Nanobody mutations against a bacterial response regulator

This site on a bacterial response regulator transcription factor poses a problem of mixed chemistry. A greasy helical surface, rich in leucine, has charged residues at its rim and a proline-containing loop alongside. A binder has to cover the hydrocarbon while accommodating those charges and the loop's polar backbone.

Target sequence: MTRLLLLDDERVNGELLKLSLEMDGYTVTLCPGLSHARAAITADVSAFIIDHYLGQGETGLELLQEIRQGQTAAAPDSFVIVTSGDDRREEEALASGANMFLLKPFSPLKLSESIHQHLASSS

Starting nanobody: QVQLQESGGGLVQAGGSLRLSCAASGTLSSLLAMGWYRQAPGKEREFVATIFSNGRILYADSVKGRFTISRDNAKNTVYLQMNSLKPEDTAVYYCAVILLGRSPYGQFEYYWGQGTQVTVSS

All structures and changes in binding here come from prediction, not measurement. Numbering is sequential along each chain rather than by an antibody scheme.

At the start, the nanobody's CDR2 lies across target R11, V12, E15, L16 and L19. CDR1 reaches L16 and L19, while CDR3 covers L16, L17 and the stretch from P105 to L109. Every mutation is in the nanobody, and each mutant is compared with the parent sequence, the best design up to that point.

1. G to L at position 106, in CDR3, is predicted to be deleterious. Glycine only grazes target F106, S107 and P108, and leucine does no more against P105, F106 and S107. Meanwhile, binder R56 loses its packing on target E15, and binder Q107 on target P105. The added bulk seems to disturb the fit without burying anything useful.

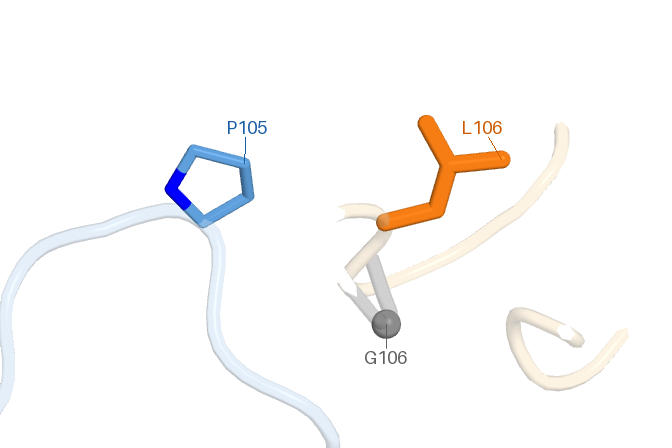
G to L at 106 near target P105, with the parent overlaid on the mutant's pose, the old side chain gray, the new one orange and target residues blue. In every panel, a dashed line is a polar contact in that particular model; some don't hold up in repeat predictions, and the text doesn't count them.

2. G to D at position 106 is strongly disfavored by the calculation. The glancing contacts of glycine give way to a complex that cannot be placed reliably. Since leucine also fares poorly, the loop may need glycine's small size or backbone freedom, with charge an added burden.

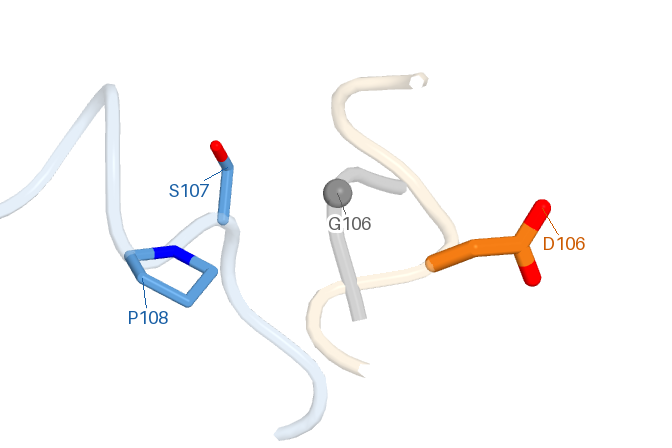
G to D at 106, overlaid on the parent's pose, beside target S107 and P108.

3. F to I at position 52, in CDR2, is predicted to be neutral. The ring covers target V12, E15, L16 and L19, whereas isoleucine reaches only L16. New CDR3 contacts may compensate: binder Y105 settles against target S107 and K110, and the backbone of binder G106 hydrogen-bonds to S107. Phenylalanine stays.

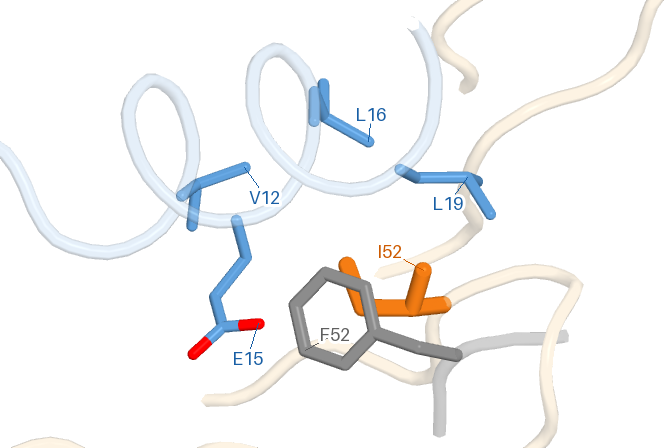
F to I at 52, with target V12, E15, L16 and L19.

4. With L to Y at position 32, in CDR1, predicted affinity decreases sharply. Leucine rests on target L16 and L19, but the tyrosine mutant has no dependable docking arrangement. A rigid ring with a polar tip probably fits badly against these leucines.

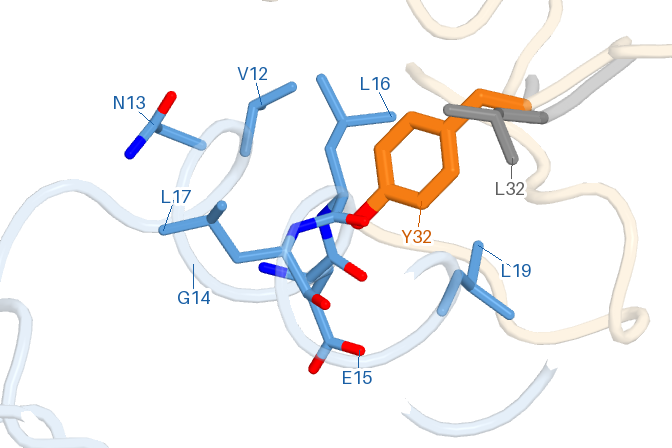
L to Y at 32, overlaid on the parent's pose, with target residues including L16 and L19.

5. L to I at position 32 is inferior by the score. The nanobody docks differently, and isoleucine meets target P108 instead of L16 and L19. The two side chains are isomers, so shape is the likely cause: isoleucine branches right next to the backbone.

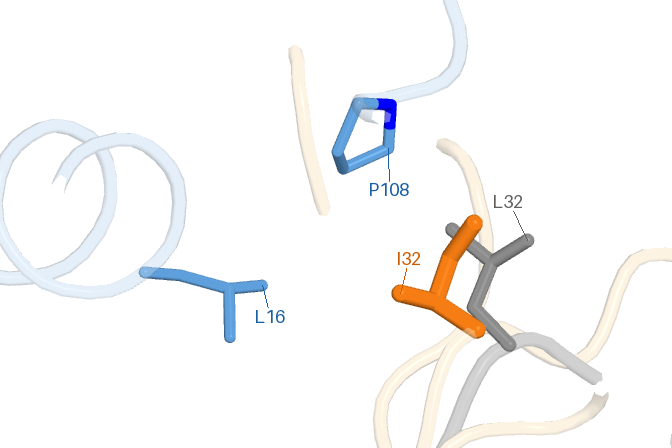
L to I at 32, with the parent overlaid on the mutant's pose, near target L16 and P108.

6. Q to G at position 107, in CDR3, is predicted to be beneficial. Glutamine leans on target P105, whereas glycine makes a main-chain hydrogen bond with the backbone of target F106. Removing the side chain plausibly lets the two loops pair more closely. This mutant becomes the parent sequence.

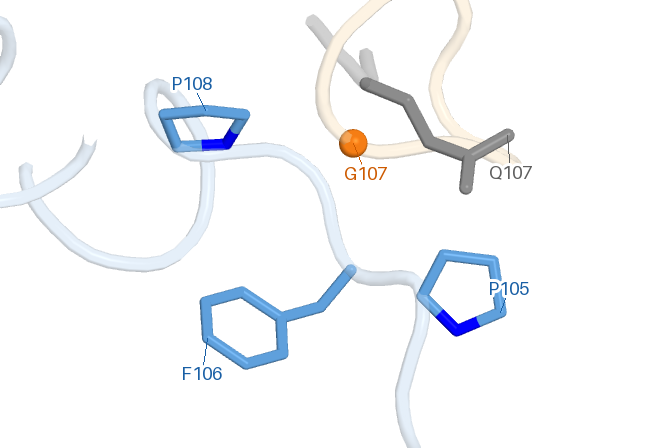
Q to G at 107, with target P105, F106 and P108.

7. L to F at position 58, in CDR2, makes the nanobody less likely to bind, by the model. Both side chains lie against target R11, V12 and E15, and binder N54 even gains a hydrogen bond to E15. These contacts do not explain the decline.

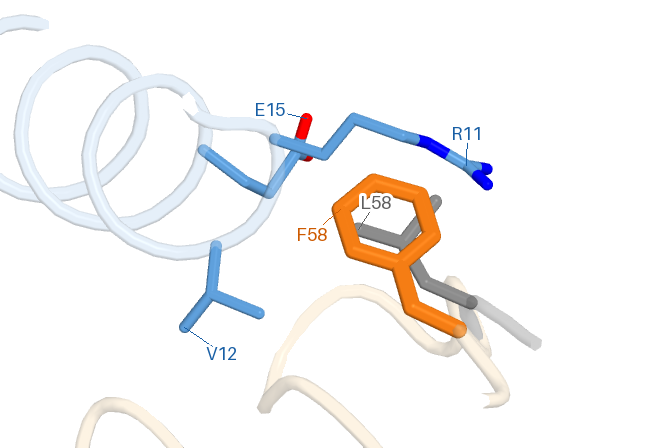
L to F at 58, with target R11, V12 and E15.

8. F to Y at position 52 is disfavored by the calculation. Phenylalanine in this parent covers target V12, E15 and L16. Tyrosine touches E15, L16 and L19 and hydrogen-bonds to the V12 backbone. Given that nonpolar isoleucine is tolerated, the new bond may fail to repay the cost of taking a hydroxyl out of water.

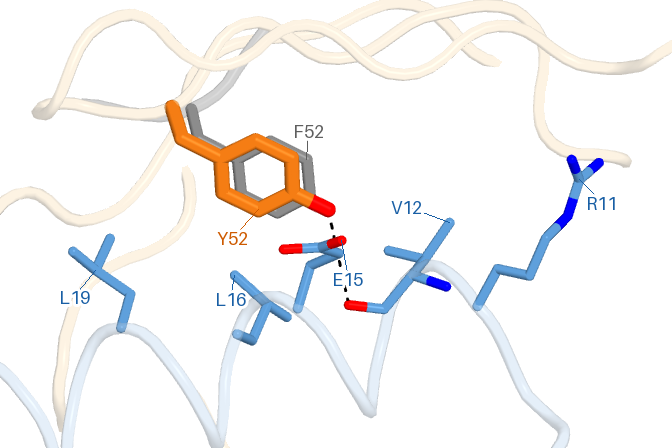
F to Y at 52, with target R11, V12, E15, L16 and L19.

9. F to R at position 108, in CDR3, is predicted to be severely deleterious. Phenylalanine nestles among target L16, L17 and P108, and with arginine the model finds no convincing complex. The likely reason is that a charge replaces the ring in a thoroughly nonpolar setting.

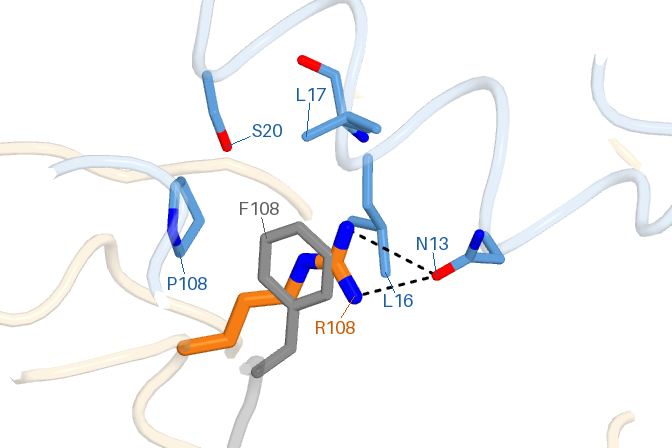
F to R at 108, with target N13, L16, L17, S20 and P108.

10. With R to K at position 56, in CDR2, predicted affinity increases. Arginine forms a salt bridge with target E15. Lysine preserves it and also packs against that glutamate, suggesting that its slimmer side chain fits the rim better. K56 joins G107 in the parent sequence.

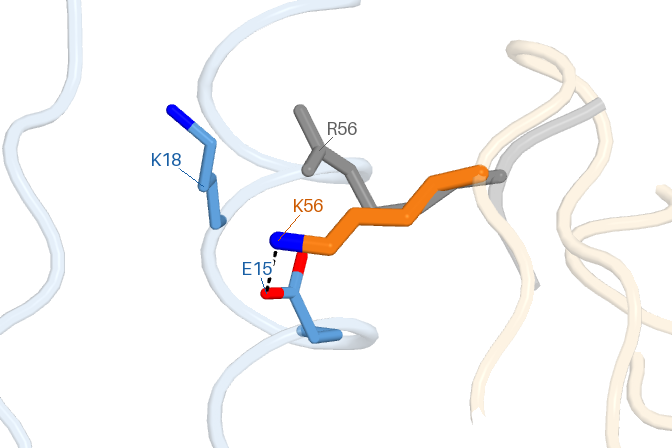
R to K at 56, with target E15 and K18.

11. F to Y at position 52, now alongside K56, is inferior by the score. Tyrosine again bonds to the backbone of target V12 and keeps E15 and L16, but lacks the phenylalanine's packing on V12 and L19. The repeat supports a preference for a nonpolar side chain here.

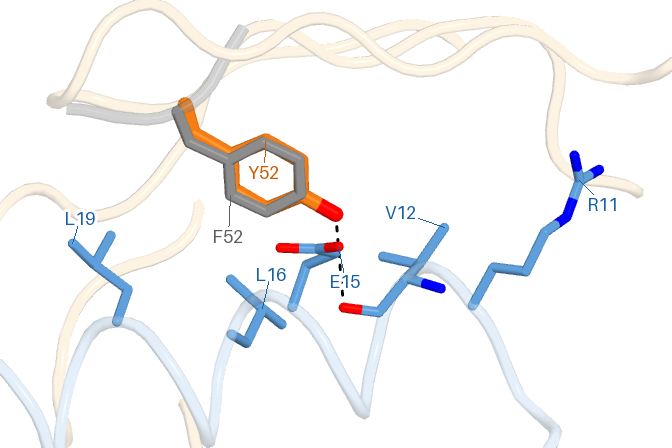
F to Y at 52 in the K56 background, with target R11, V12, E15, L16 and L19.

12. S to G at position 30, in CDR1, leaves predicted affinity essentially unchanged. Neither residue makes lasting contact with the target, so the hydroxyl probably contributes little. Serine is retained.

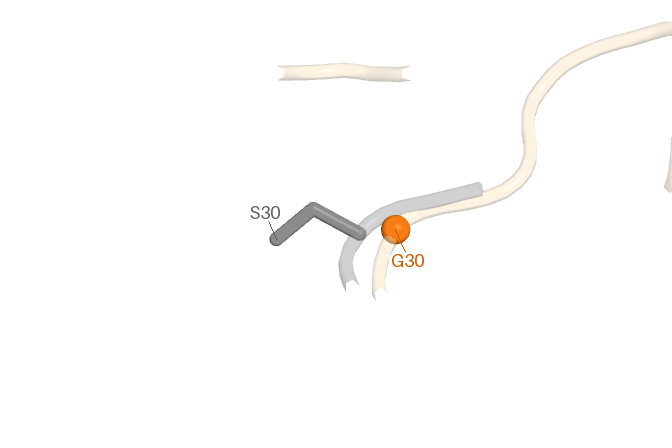
S to G at 30, with no target residue near enough to draw.

13. Y to P at position 105, in CDR3, is neutral by the score. Tyrosine merely brushes target P105, and the new proline brushes target S107. The backbone hydrogen bond between binder G106 and target S107 disappears, at no evident net cost. The parent sequence stands.

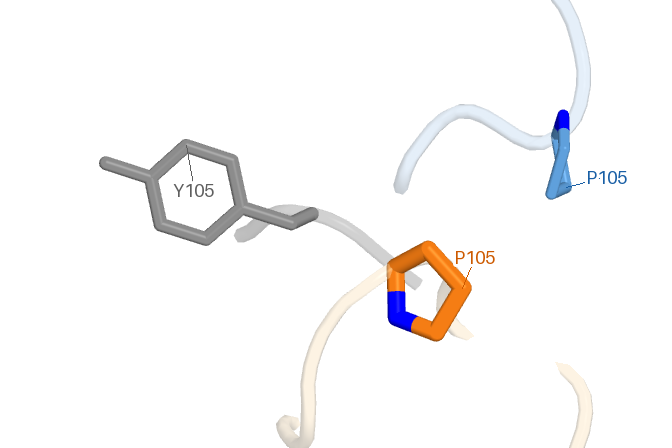
Y to P at binder position 105, near target P105.

14. L to M at position 32 is favored by the calculation. Leucine contacts target L16 and L19, while methionine keeps L19 and extends along the helix to S20 and M23. Binder L58 adds packing on target E15 and binder F108 on target S20, although binder F52 lets go of L19. A long, flexible, unbranched chain seems to follow this surface better than the other shapes tried. M32 is carried forward.

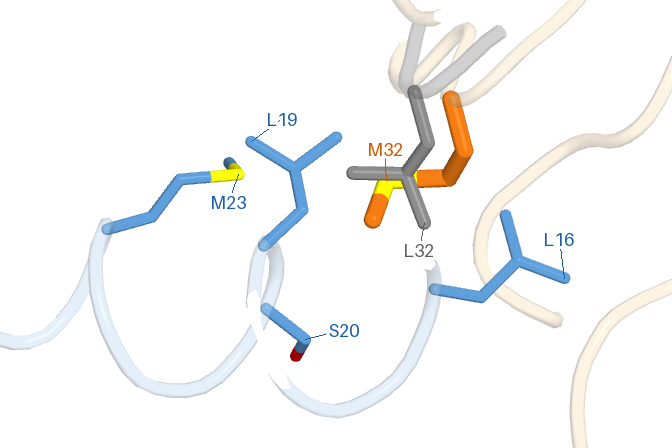
L to M at 32, with target L16, L19, S20 and M23.

15. M to I at position 32 gives a mutant far less likely to bind, by the model. Isoleucine holds target L19 and S20 and picks up L16, but falls short of M23. Leucine also misses M23 yet outranks isoleucine in the earlier comparison, so branching beside the backbone probably matters as well as reach.

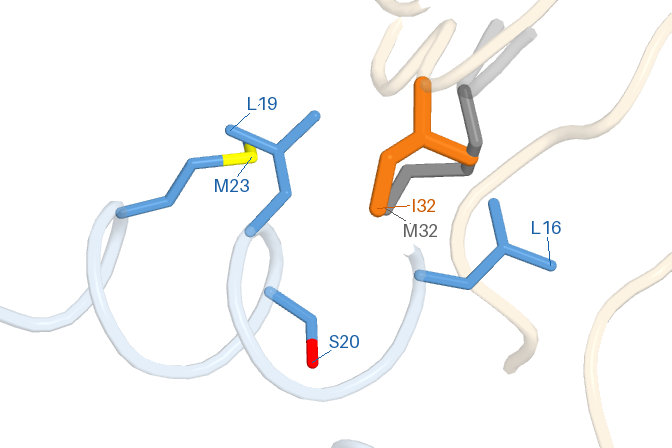
M to I at 32, with target L16, L19, S20 and M23.

16. L to M at position 99, in CDR3, is predicted to be neutral. Unlike its binder neighbors I98 and L100, this position has no persistent target contact with either side chain, which probably explains the indifference. Leucine remains.

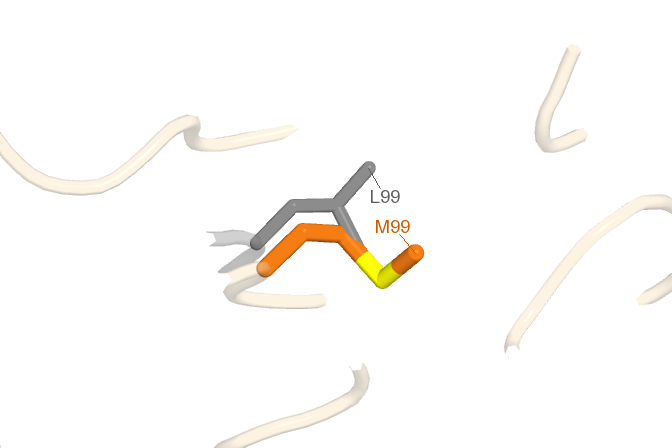
L to M at 99, with no target residue near enough to draw.

17. Y to P at position 105, now with M32 present, is neither favored nor disfavored by the calculation. Tyrosine skims target P105 and S107, and proline skims only S107. The ring appears to add little, and the mutation is not adopted.

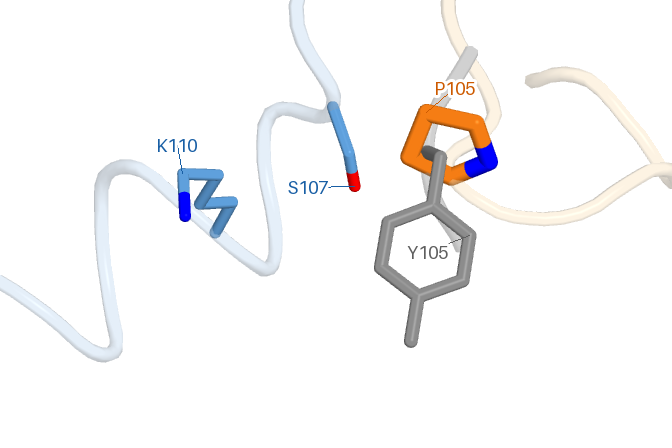
Y to P at 105 in the M32 background, with target S107 and K110.

The best design is the mutant from step 14, combining Q to G at 107, R to K at 56 and L to M at 32. Its predicted affinity is far above that of the starting nanobody, and its interface is modelled with confidence.

Final nanobody: QVQLQESGGGLVQAGGSLRLSCAASGTLSSLMAMGWYRQAPGKEREFVATIFSNGKILYADSVKGRFTISRDNAKNTVYLQMNSLKPEDTAVYYCAVILLGRSPYGGFEYYWGQGTQVTVSS

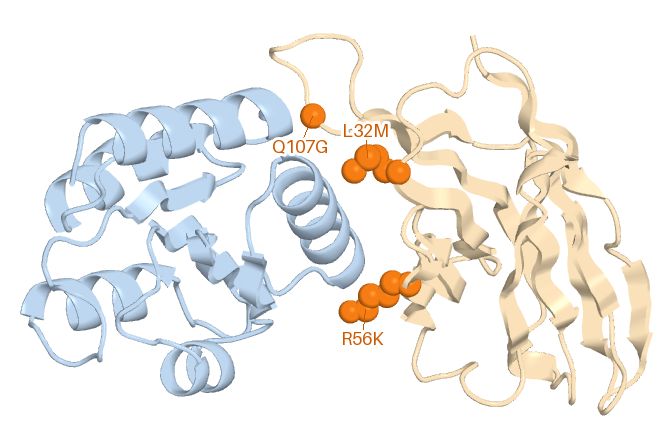
The final complex, with the target pale blue, the nanobody pale orange and the side chains that differ from the start as orange spheres.

For this target, the predictions favor a nonpolar core with closely matched shapes. Binder F108 covers target L16, L17, S20 and P108, supported by binder I98 on L16 and L100 on P108. Position 32 does best with flexible methionine, reaching target L19, S20 and M23. Position 52 suits phenylalanine or isoleucine, and position 58 prefers leucine to phenylalanine over target R11, V12 and E15. At the rim, lysine at 56 is the preferred partner for target E15.

Against the target's loop, the predictions favor glycines at binder positions 106 and 107. In the final model, the backbones of binder P104 and G106 hydrogen-bond to target S107, although the bond first seen from binder G107 is no longer evident. Binder positions 30, 99 and 105 tolerate the substitutions tried. The calculations argue against arginine at 108, leucine or aspartate at 106, tyrosine at 52, and tyrosine or isoleucine at 32.